# Shaping a minibinder interface against RsmD

The target was 16S rRNA (guanine(966)-N(2))-methyltransferase RsmD from Bacillota.

Target sequence: MRIISGRARGTKLYSPKNDNIRPTSDKIKESIFNILQPITPEAVVLDLFAGSGGIGLEFASRGAKKVYFVDNSRDSIDLIRKNIAKCRFEDQSIVMNLDFEAALSVARRDNIRFDYIFIDPPYAAFKNMQLMDRIFDDKLITDGGVIILEVEKDENPEFNKTGISLKEKIYGRTKIIIITGG

Starting binder: DQERRLQELVDRAKAELERVRREAKDPSELVEGMDAVWDRFIEAVRRETGDYGDDSLAEDLFAEAEEEVARR

Structure prediction before any mutation:
Amino acid sequence: MRIISGRARGTKLYSPKNDNIRPTSDKIKESIFNILQPITPEAVVLDLFAGSGGIGLEFASRGAKKVYFVDNSRDSIDLIRKNIAKCRFEDQSIVMNLDFEAALSVARRDNIRFDYIFIDPPYAAFKNMQLMDRIFDDKLITDGGVIILEVEKDENPEFNKTGISLKEKIYGRTKIIIITGG
Amino acid sequence: DQERRLQELVDRAKAELERVRREAKDPSELVEGMDAVWDRFIEAVRRETGDYGDDSLAEDLFAEAEEEVARR
């Protein structure tokens, strides 16, 4: 996997060594950013299940002010830190070796509001529904911010929040859902 | 002919995408604006081809248009 655009364009990221980590493909990443760019000035980004950090680093390369990388796996955290250093984004990066619930509690406590939240959980759409409710109820997304959810193509998550819009794109076995608040 | 008219639809979609990227004030406006361009484009392609059951051509043409606009 490599950085597609911006300050670190062309940088080849270190890859996971085991089969349990499924990185977002370069094609899917390119398609996401074709929709999202140009990213908002001074963007604050959450990569909530960061894995290798590929999505969060792409945001940083494209000019995000600050990127929070969350993962509860020590292997992922080590990989994220190596990739941050390779891209030279230490000043823009906050790495949180926490499960997602603890990370969201920290964000609420610290009054952090994100312009972009990327979510690629390892399992099950049911956590996505509760996760979305929490993000909205705790006001973790800015008024004009967006949430990007990566799921398997057969997943059809439902959300309790009214007034949101969903845009779906399918890429092989992967579905990208972009969620806007109106 | 149909090929020429499809190209005109693609060119219009690209111009609309460029305008949305230039004018959107936040990420939500950008995403919603891009989606509105898609809705108009797919409907126009359906009318041009008469094919309301298979949108794969429109999807391919629009993905290419998005990619070209993103590379400006």
């Amino acid at each position: 996997m490599r950085i597609i655009s911006g300050r670190a364009r062309g940088t080849k990221l270190y890859s996971p060594k085991n089969d349990n980590i499924r990185p977002t493909s370069d094609k899917i990443k390119e398609s996401i950013f074709n929709i999202l760019q140009p990213i908002t000035p001074e963007a604050v980004v959450l990569d909530l299940f960061a894995g290798s950090g590929g999505i969060g680093l792409e945001f940083a390369s494209r000019g995000a002010k600050k990127v929070y990388f969350v993962d509860n796996s020590r292997d992922s955290i080590d990989l994220i830190r190596k990739n941050i250093a390779k891209c030279r984004f230490e000043d823009q990066s906050i790495v949180m070796n926490l499960d997602f619930e603890a990370a969201l509690s920290v964000a609420r406590r610290d009054n952090i509001r994100f312009d972009y939240i990327f979510i690629d959980p390892p399992y099950a759409a049911f956590k996505n529904m509760q996760l979305m409710d929490r993000i909205f109820d705790d006001k973790l997304i800015t008024d004009g911010g967006v949430i990007i959810l990566e799921v398997e193509k057969d997943e059809n998550p439902e959300f309790n929040k009214t007034g949101i819009s969903l845009k779906e794109k399918i890429y092989g076995r992967t579905k990208i859902i972009i969620i806007t608040g109106g | 002919d149909q090929e020429r008219r499809l190209q005109e639809l693609v060119d219009r979609a690209k111009a609309e995408l460029e305008r949305v990227r230039r004018e959107a004030k936040d990420p939500s406006e950008l995403v919603e604006g891009m989606d509105a361009v898609w809705d108009r484009f797919i409907e126009a392609v359906r009318r041009e081809t008469g094919d309301y059951g298979d949108d794969s051509l429109a999807e391919d043409l629009f993905a290419e248009a998005e990619e070209e606009v993103a590379r400006r």

Every structure and outcome described here was predicted by computation, and none was measured.

## Helix 2 and its flanks

The first variant, D35N/E66D/R71Y, scored below the starting design. Binder Asp35 on helix 2 had formed a salt bridge with target Lys167, which neutral asparagine cannot do. On helix 3, binder Glu66 had only grazed the target, and Arg71 had no lasting contact. The lost charge pair may have mattered, but the variant could not be placed reliably on the target.

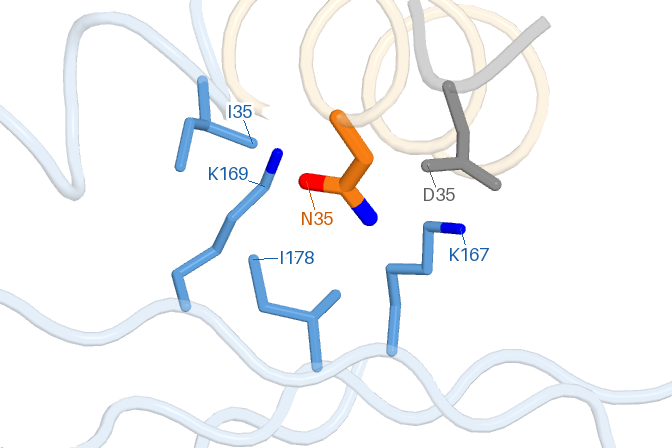
D35N near target Lys167 and Lys169, with the old side chain gray, the new one orange and target residues blue. Dashes in these pictures mark polar contacts in a single prediction; some don't hold up in repeat predictions, and the text doesn't count them.

S28E/R47K/A70E was predicted to be harmful. Binder Ser28, early in helix 2, had hydrogen-bonded to the backbone of target Gly144 and Gly145, while binder Arg47 and Ala70 had made little or no contact. No dependable complex emerged, but glutamate was plausibly too long to sit so close to that loop.

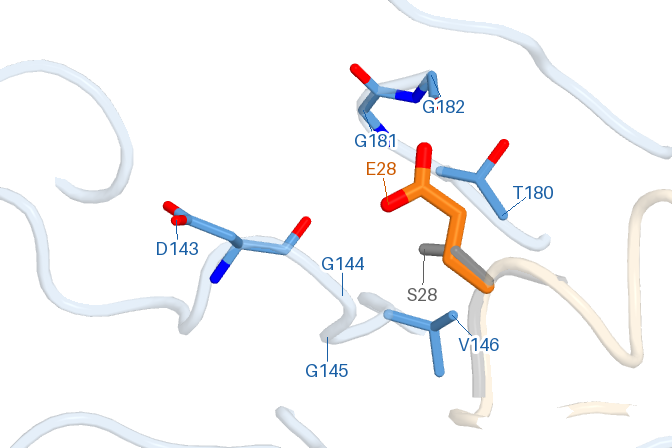
S28E, overlaid on the earlier pose, beside target Gly144, Gly145 and Thr180.

P27V/S28Q/L30T, all in helix 2, brought a predicted loss and an uncertain placement. Besides replacing the serine, it altered binder Pro27, which had rested against target Thr40, Tyr116 and Val146, and binder Leu30, which had met target Leu36 and Gln37. Any of these swaps could have spoiled the fit.

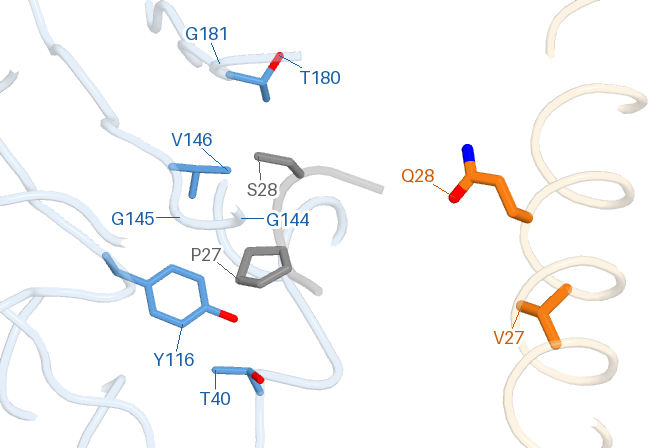
S28Q and P27V, overlaid on the earlier pose, near target Thr40, Tyr116 and Gly144.

With L30R/E32R/M34I/D35N, the modelled interface deteriorated, leaving no trustworthy pose. The swaps put a charge at binder Leu30's packing site, replaced the glutamate hydrogen-bonded to target Thr180, and removed the salt bridge to target Lys167. Binder Met34 had made only glancing contact. The individual effects could not be separated.

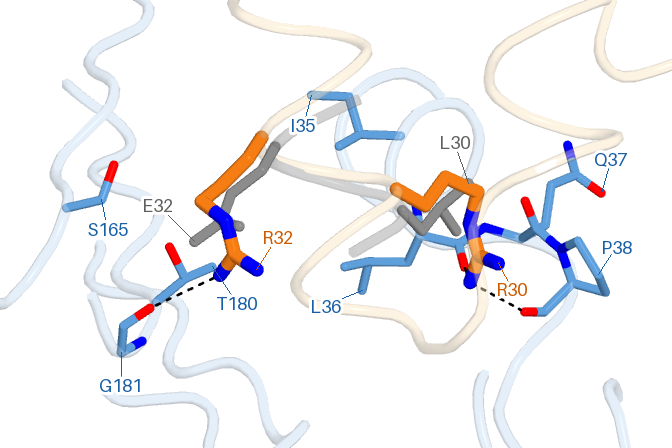
L30R and E32R with target Leu36, Gln37 and Thr180.

E66L alone scored below the start. Binder Glu66 had merely brushed target Ile35 and Lys169, and the leucine variant had no reliable placement. Losing an acid near the lysine may have been costly in this background, though such faint contacts explained little.

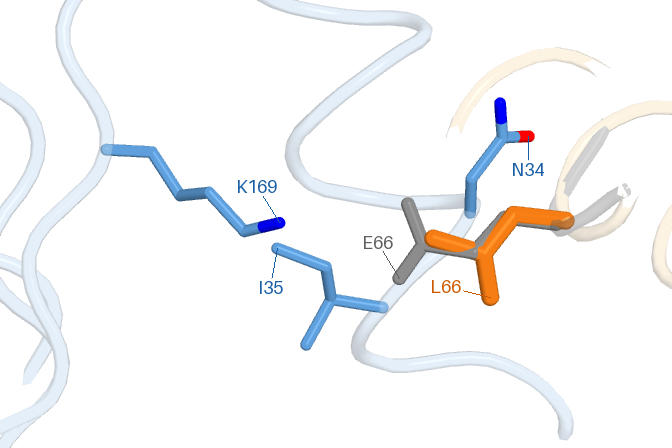
E66L, overlaid on the earlier pose, near target Asn34, Ile35 and Lys169.

P27A/L30Y/E32A was a predicted loss. It removed the proline ring from beside target Tyr116, enlarged the residue facing target Leu36, and cut back the side chain that had reached target Thr180. Poorer shape matching was a possible cause, although the new contacts remained unresolved.

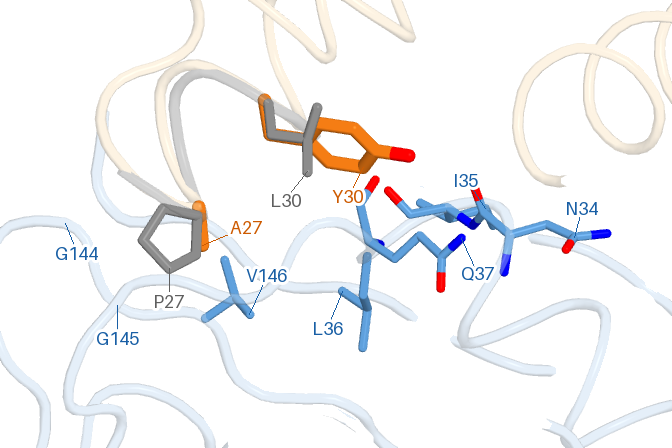
P27A and L30Y, overlaid on the earlier pose, near target Leu36, Gln37 and Val146.

The single swap S28H was predicted to be harmful. Binder Ser28 had nestled against target Gly144 and Thr180 while hydrogen-bonding to the loop backbone, and histidine yielded no convincing complex. Glycine lets a partner approach closely, so this result suggested a need for a small residue, consistent with the glutamate and glutamine variants.

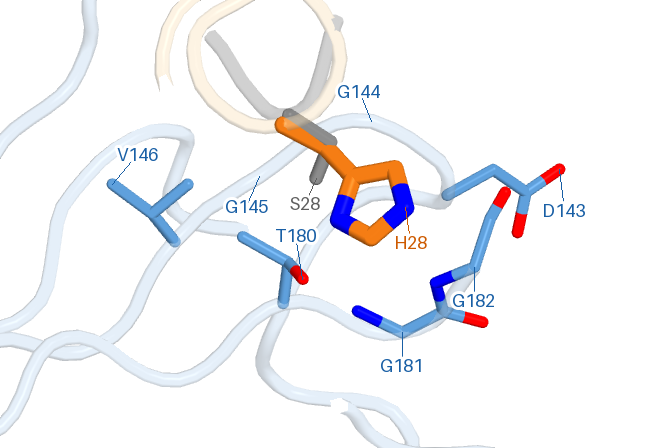
S28H, overlaid on the earlier pose, beside target Gly144, Gly145 and Thr180.

D26S, in the binder loop before helix 2, gave a predicted gain and became the running best. Both aspartate and serine lay against target Gly144, so the contacts did not explain the difference. A smaller, neutral residue may have better suited a target loop that also carries Asp143.

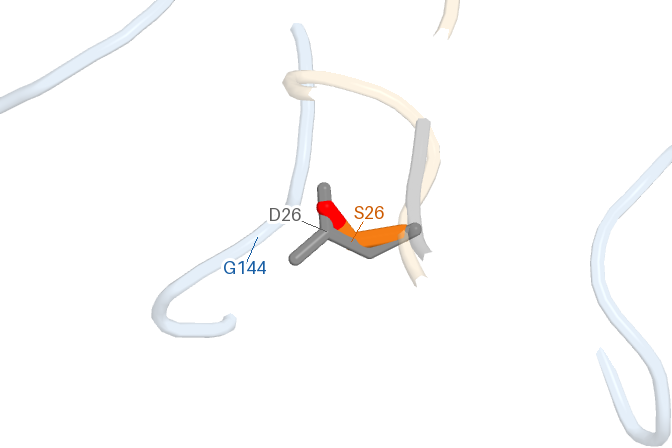
D26S next to target Gly144.

## The lysine-bearing strand and the neighboring surface

D35N/W38E improved the modelled interface and was carried forward alongside D26S. Binder Asn35 still leaned on target Lys167 but gave up the salt bridge. Binder Glu38, about one helical turn along, took over that pairing, whereas tryptophan had made no persistent contact. This replacement acid may explain why D35N fared better here than in earlier combinations.

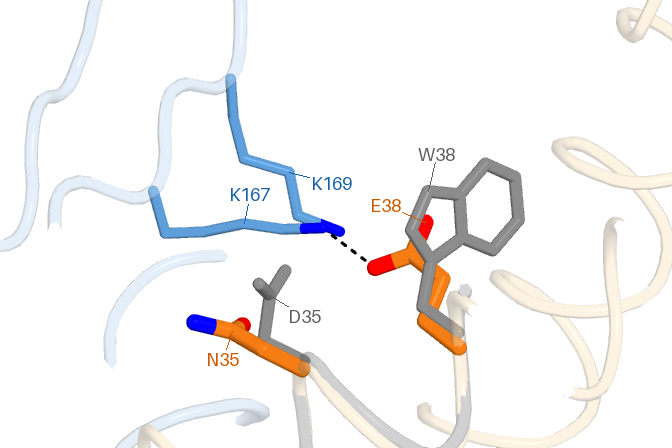
D35N and W38E with target Lys167 and Lys169.

P27S/E38R scored far below the running best and left the binder's position in doubt. Small, polar serine replaced the proline that had fitted against target Thr40, Tyr116 and Val146. Arginine reversed the charge that had paired with target Lys167. Lost nonpolar packing, electrostatic repulsion or both could have been responsible.

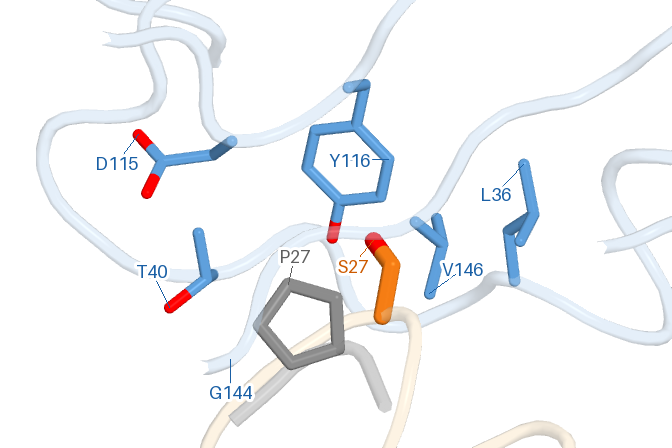
P27S, overlaid on the earlier pose, near target Thr40, Tyr116 and Val146.

R21M/L30Y/E32D/E66L produced a large predicted loss, with no settled pose. Binder Arg21 on helix 1 had hydrogen-bonded to the backbone of target Gln37, and binder Glu66 had by now formed a salt bridge with target Lys169. Neither nonpolar replacement could offer the same chemistry. The bulkier residue facing target Leu36 and the shorter one facing target Thr180 may have added to the cost.

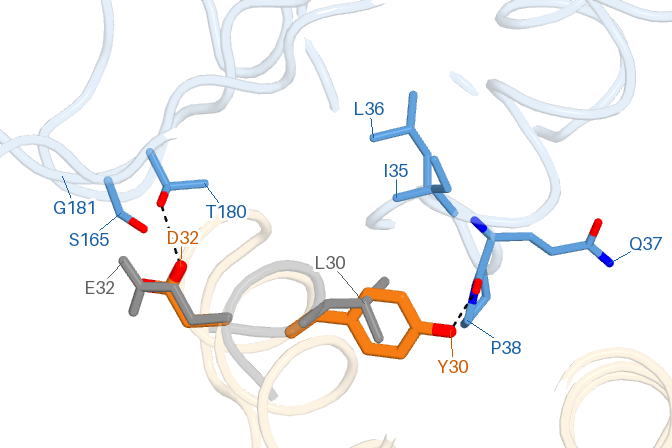
L30Y and E32D with target Leu36, Gln37 and Thr180.

Under V31R/E32D, the modelled interface deteriorated sharply. Binder Val31 had sat against target Ile178 and Thr180, with binder Glu32 hydrogen-bonded to the same threonine. Long, charged arginine probably fitted poorly in valine's place, and aspartate had less reach than glutamate. Without a credible complex, neither explanation could be confirmed.

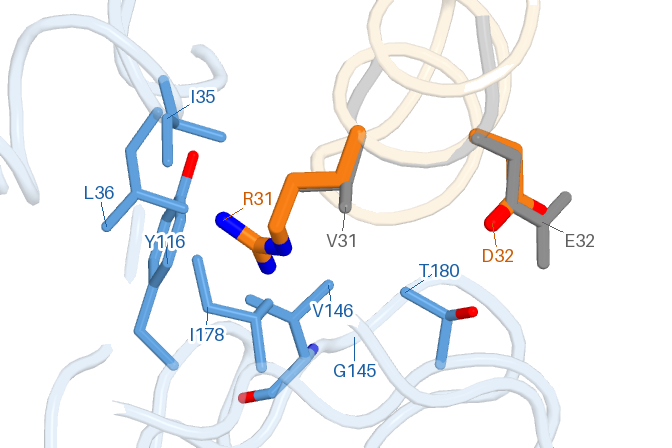
V31R and E32D, overlaid on the earlier pose, near target Ile35, Ile178 and Thr180.

## Helices 1 and 3 around target Asn34 and Gln37

R21Y/N35Y/E38Q was predicted to be very harmful. Binder Tyr21 still touched target Pro38 but lost arginine's hydrogen bond to target Gln37, and binder Gln38 no longer held target Lys167. Binder Tyr35 kept contact with that lysine and added target Ile35. The extra packing apparently could not offset the lost polar interactions.

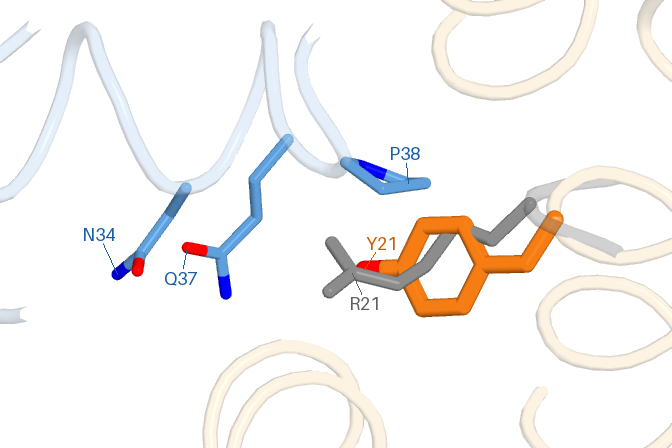
R21Y with target Asn34, Gln37 and Pro38.

R21D/E32D/E67H scored far below the running best and could not be positioned with confidence. Aspartate at binder position 21 lacked arginine's reach and its ability to donate a hydrogen bond to target Gln37. That change, or shortening binder Glu32, presumably outweighed any relief from removing binder Glu67's charge near target Glu30.

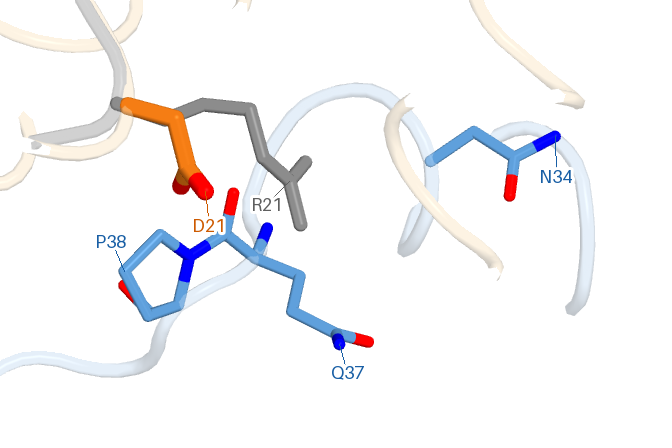
R21D, overlaid on the earlier pose, near target Asn34, Gln37 and Pro38.

E67A, on helix 3, was predicted to be helpful and joined the running best. Binder Glu67 had held a negative charge close to target Glu30, whereas alanine only skimmed target Asn34. Since the swap added so little contact, the gain most likely came from relieving repulsion.

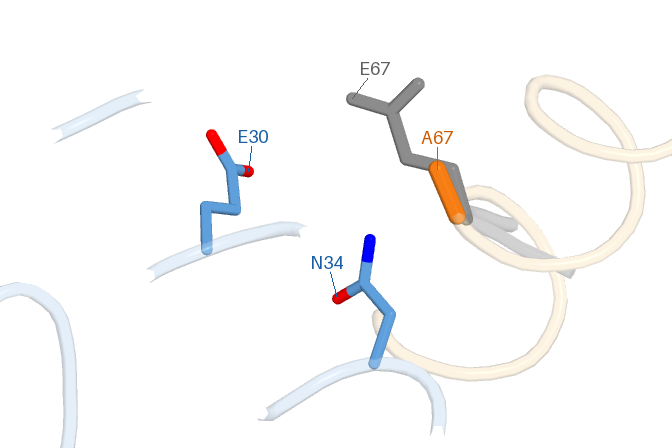
E67A near target Glu30 and Asn34.

R21K/E32L/N35Y scored above the running best and replaced it. Binder Lys21 hydrogen-bonded to the backbone of target Asn34 and Gln37, where arginine in the preceding model had only rested against target Gln37 and Pro38. Binder Leu32 traded glutamate's hydrogen bond to target Thr180 for packing against target Lys167. Binder Tyr35 kept touching that lysine and reached target Ile35, which binder Met34 now met too. Both polar and nonpolar contacts may have contributed.

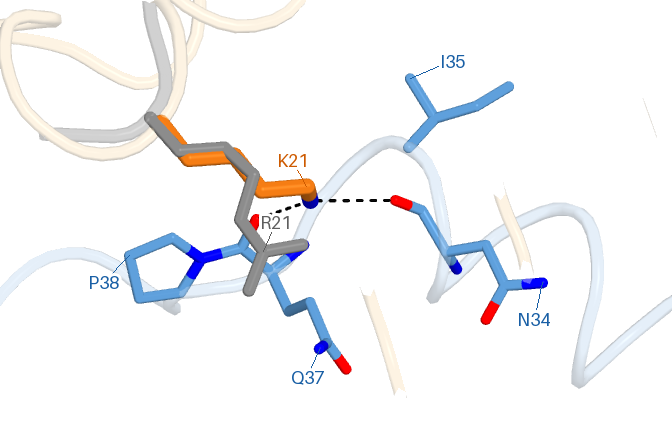
R21K with target Asn34, Gln37 and Pro38.

K21R/M34V/Y35N/E66L brought a predicted gain and was kept. Binder Arg21 hydrogen-bonded to the backbone of target Gln37. Binder Val34 and Asn35 largely withdrew from target Ile35, while binder Leu66 covered both target Asn34 and Ile35, where glutamate had met only Asn34. Target Lys167 lost its contact with binder Leu32 but gained salt bridges to binder Asp39 and Glu38, the latter pairing having lapsed earlier. Because E66L alone had scored below the start, its effect may depend on its neighbors, or the other swaps may have compensated for it.

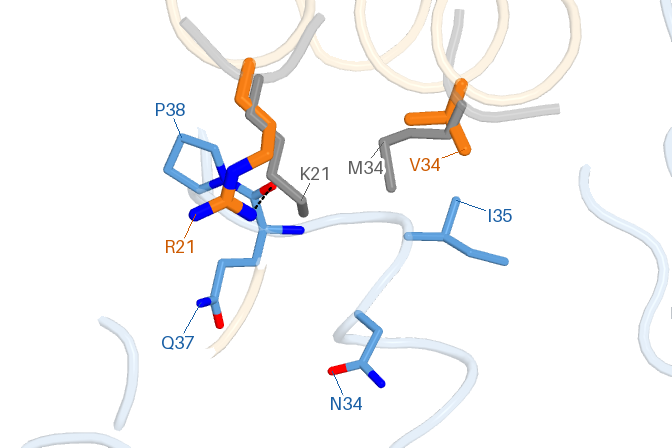
K21R and M34V with target Asn34, Ile35, Gln37 and Pro38.

## The whole interface

That variant was the best overall. It carried D26S/E32L/M34V/D35N/W38E/E66L/E67A, scored far above the start, and had a confidently predicted interface.

Final binder: DQERRLQELVDRAKAELERVRREAKSPSELVLGVNAVEDRFIEAVRRETGDYGDDSLAEDLFAEALAEVARR

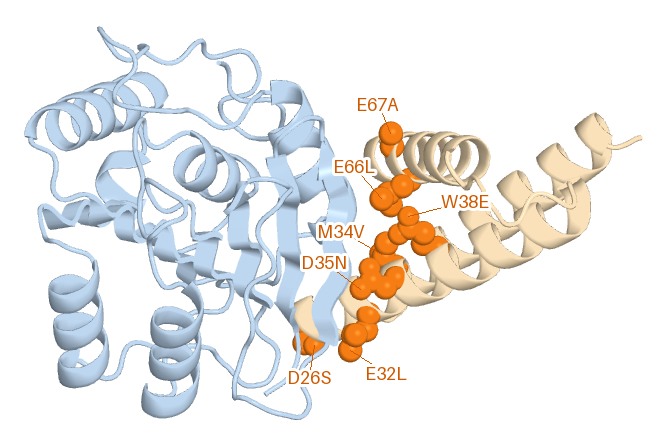
The final complex, with the target pale blue, the binder pale orange and side chains that differ from the start as orange spheres.

The predictions favored a close fit at the beginning of binder helix 2: Pro27 against target Thr40, Tyr116 and Val146, a small Ser28 bonded to the target's glycine loop, and aliphatic Leu30 and Val31 against target Leu36 and Ile178, respectively. Of these, only Ser28 was tested alone. Just ahead of them, serine was preferred to aspartate at binder position 26.

Around this core, the models favored a long, basic hydrogen-bond donor at binder position 21 for the backbone of target Gln37. They also favored acids facing the target's lysines, with binder Glu38 finally pairing with Lys167 and Lys169, and binder Asp39 with Lys167. Binder positions 32, 34, 35 and 66 accepted different residues depending on context, ending with Leu32 against target Thr180 and Leu66 against target Asn34 and Ile35.

The predictions argued against a large side chain at binder position 28 and an acid at 67, near target Glu30. On the less direct evidence of combined swaps, they also discouraged replacing binder Pro27, putting charge or extra bulk at 30 or 31, losing the basic residue at 21, and removing the acid that faces target Lys167 without supplying another.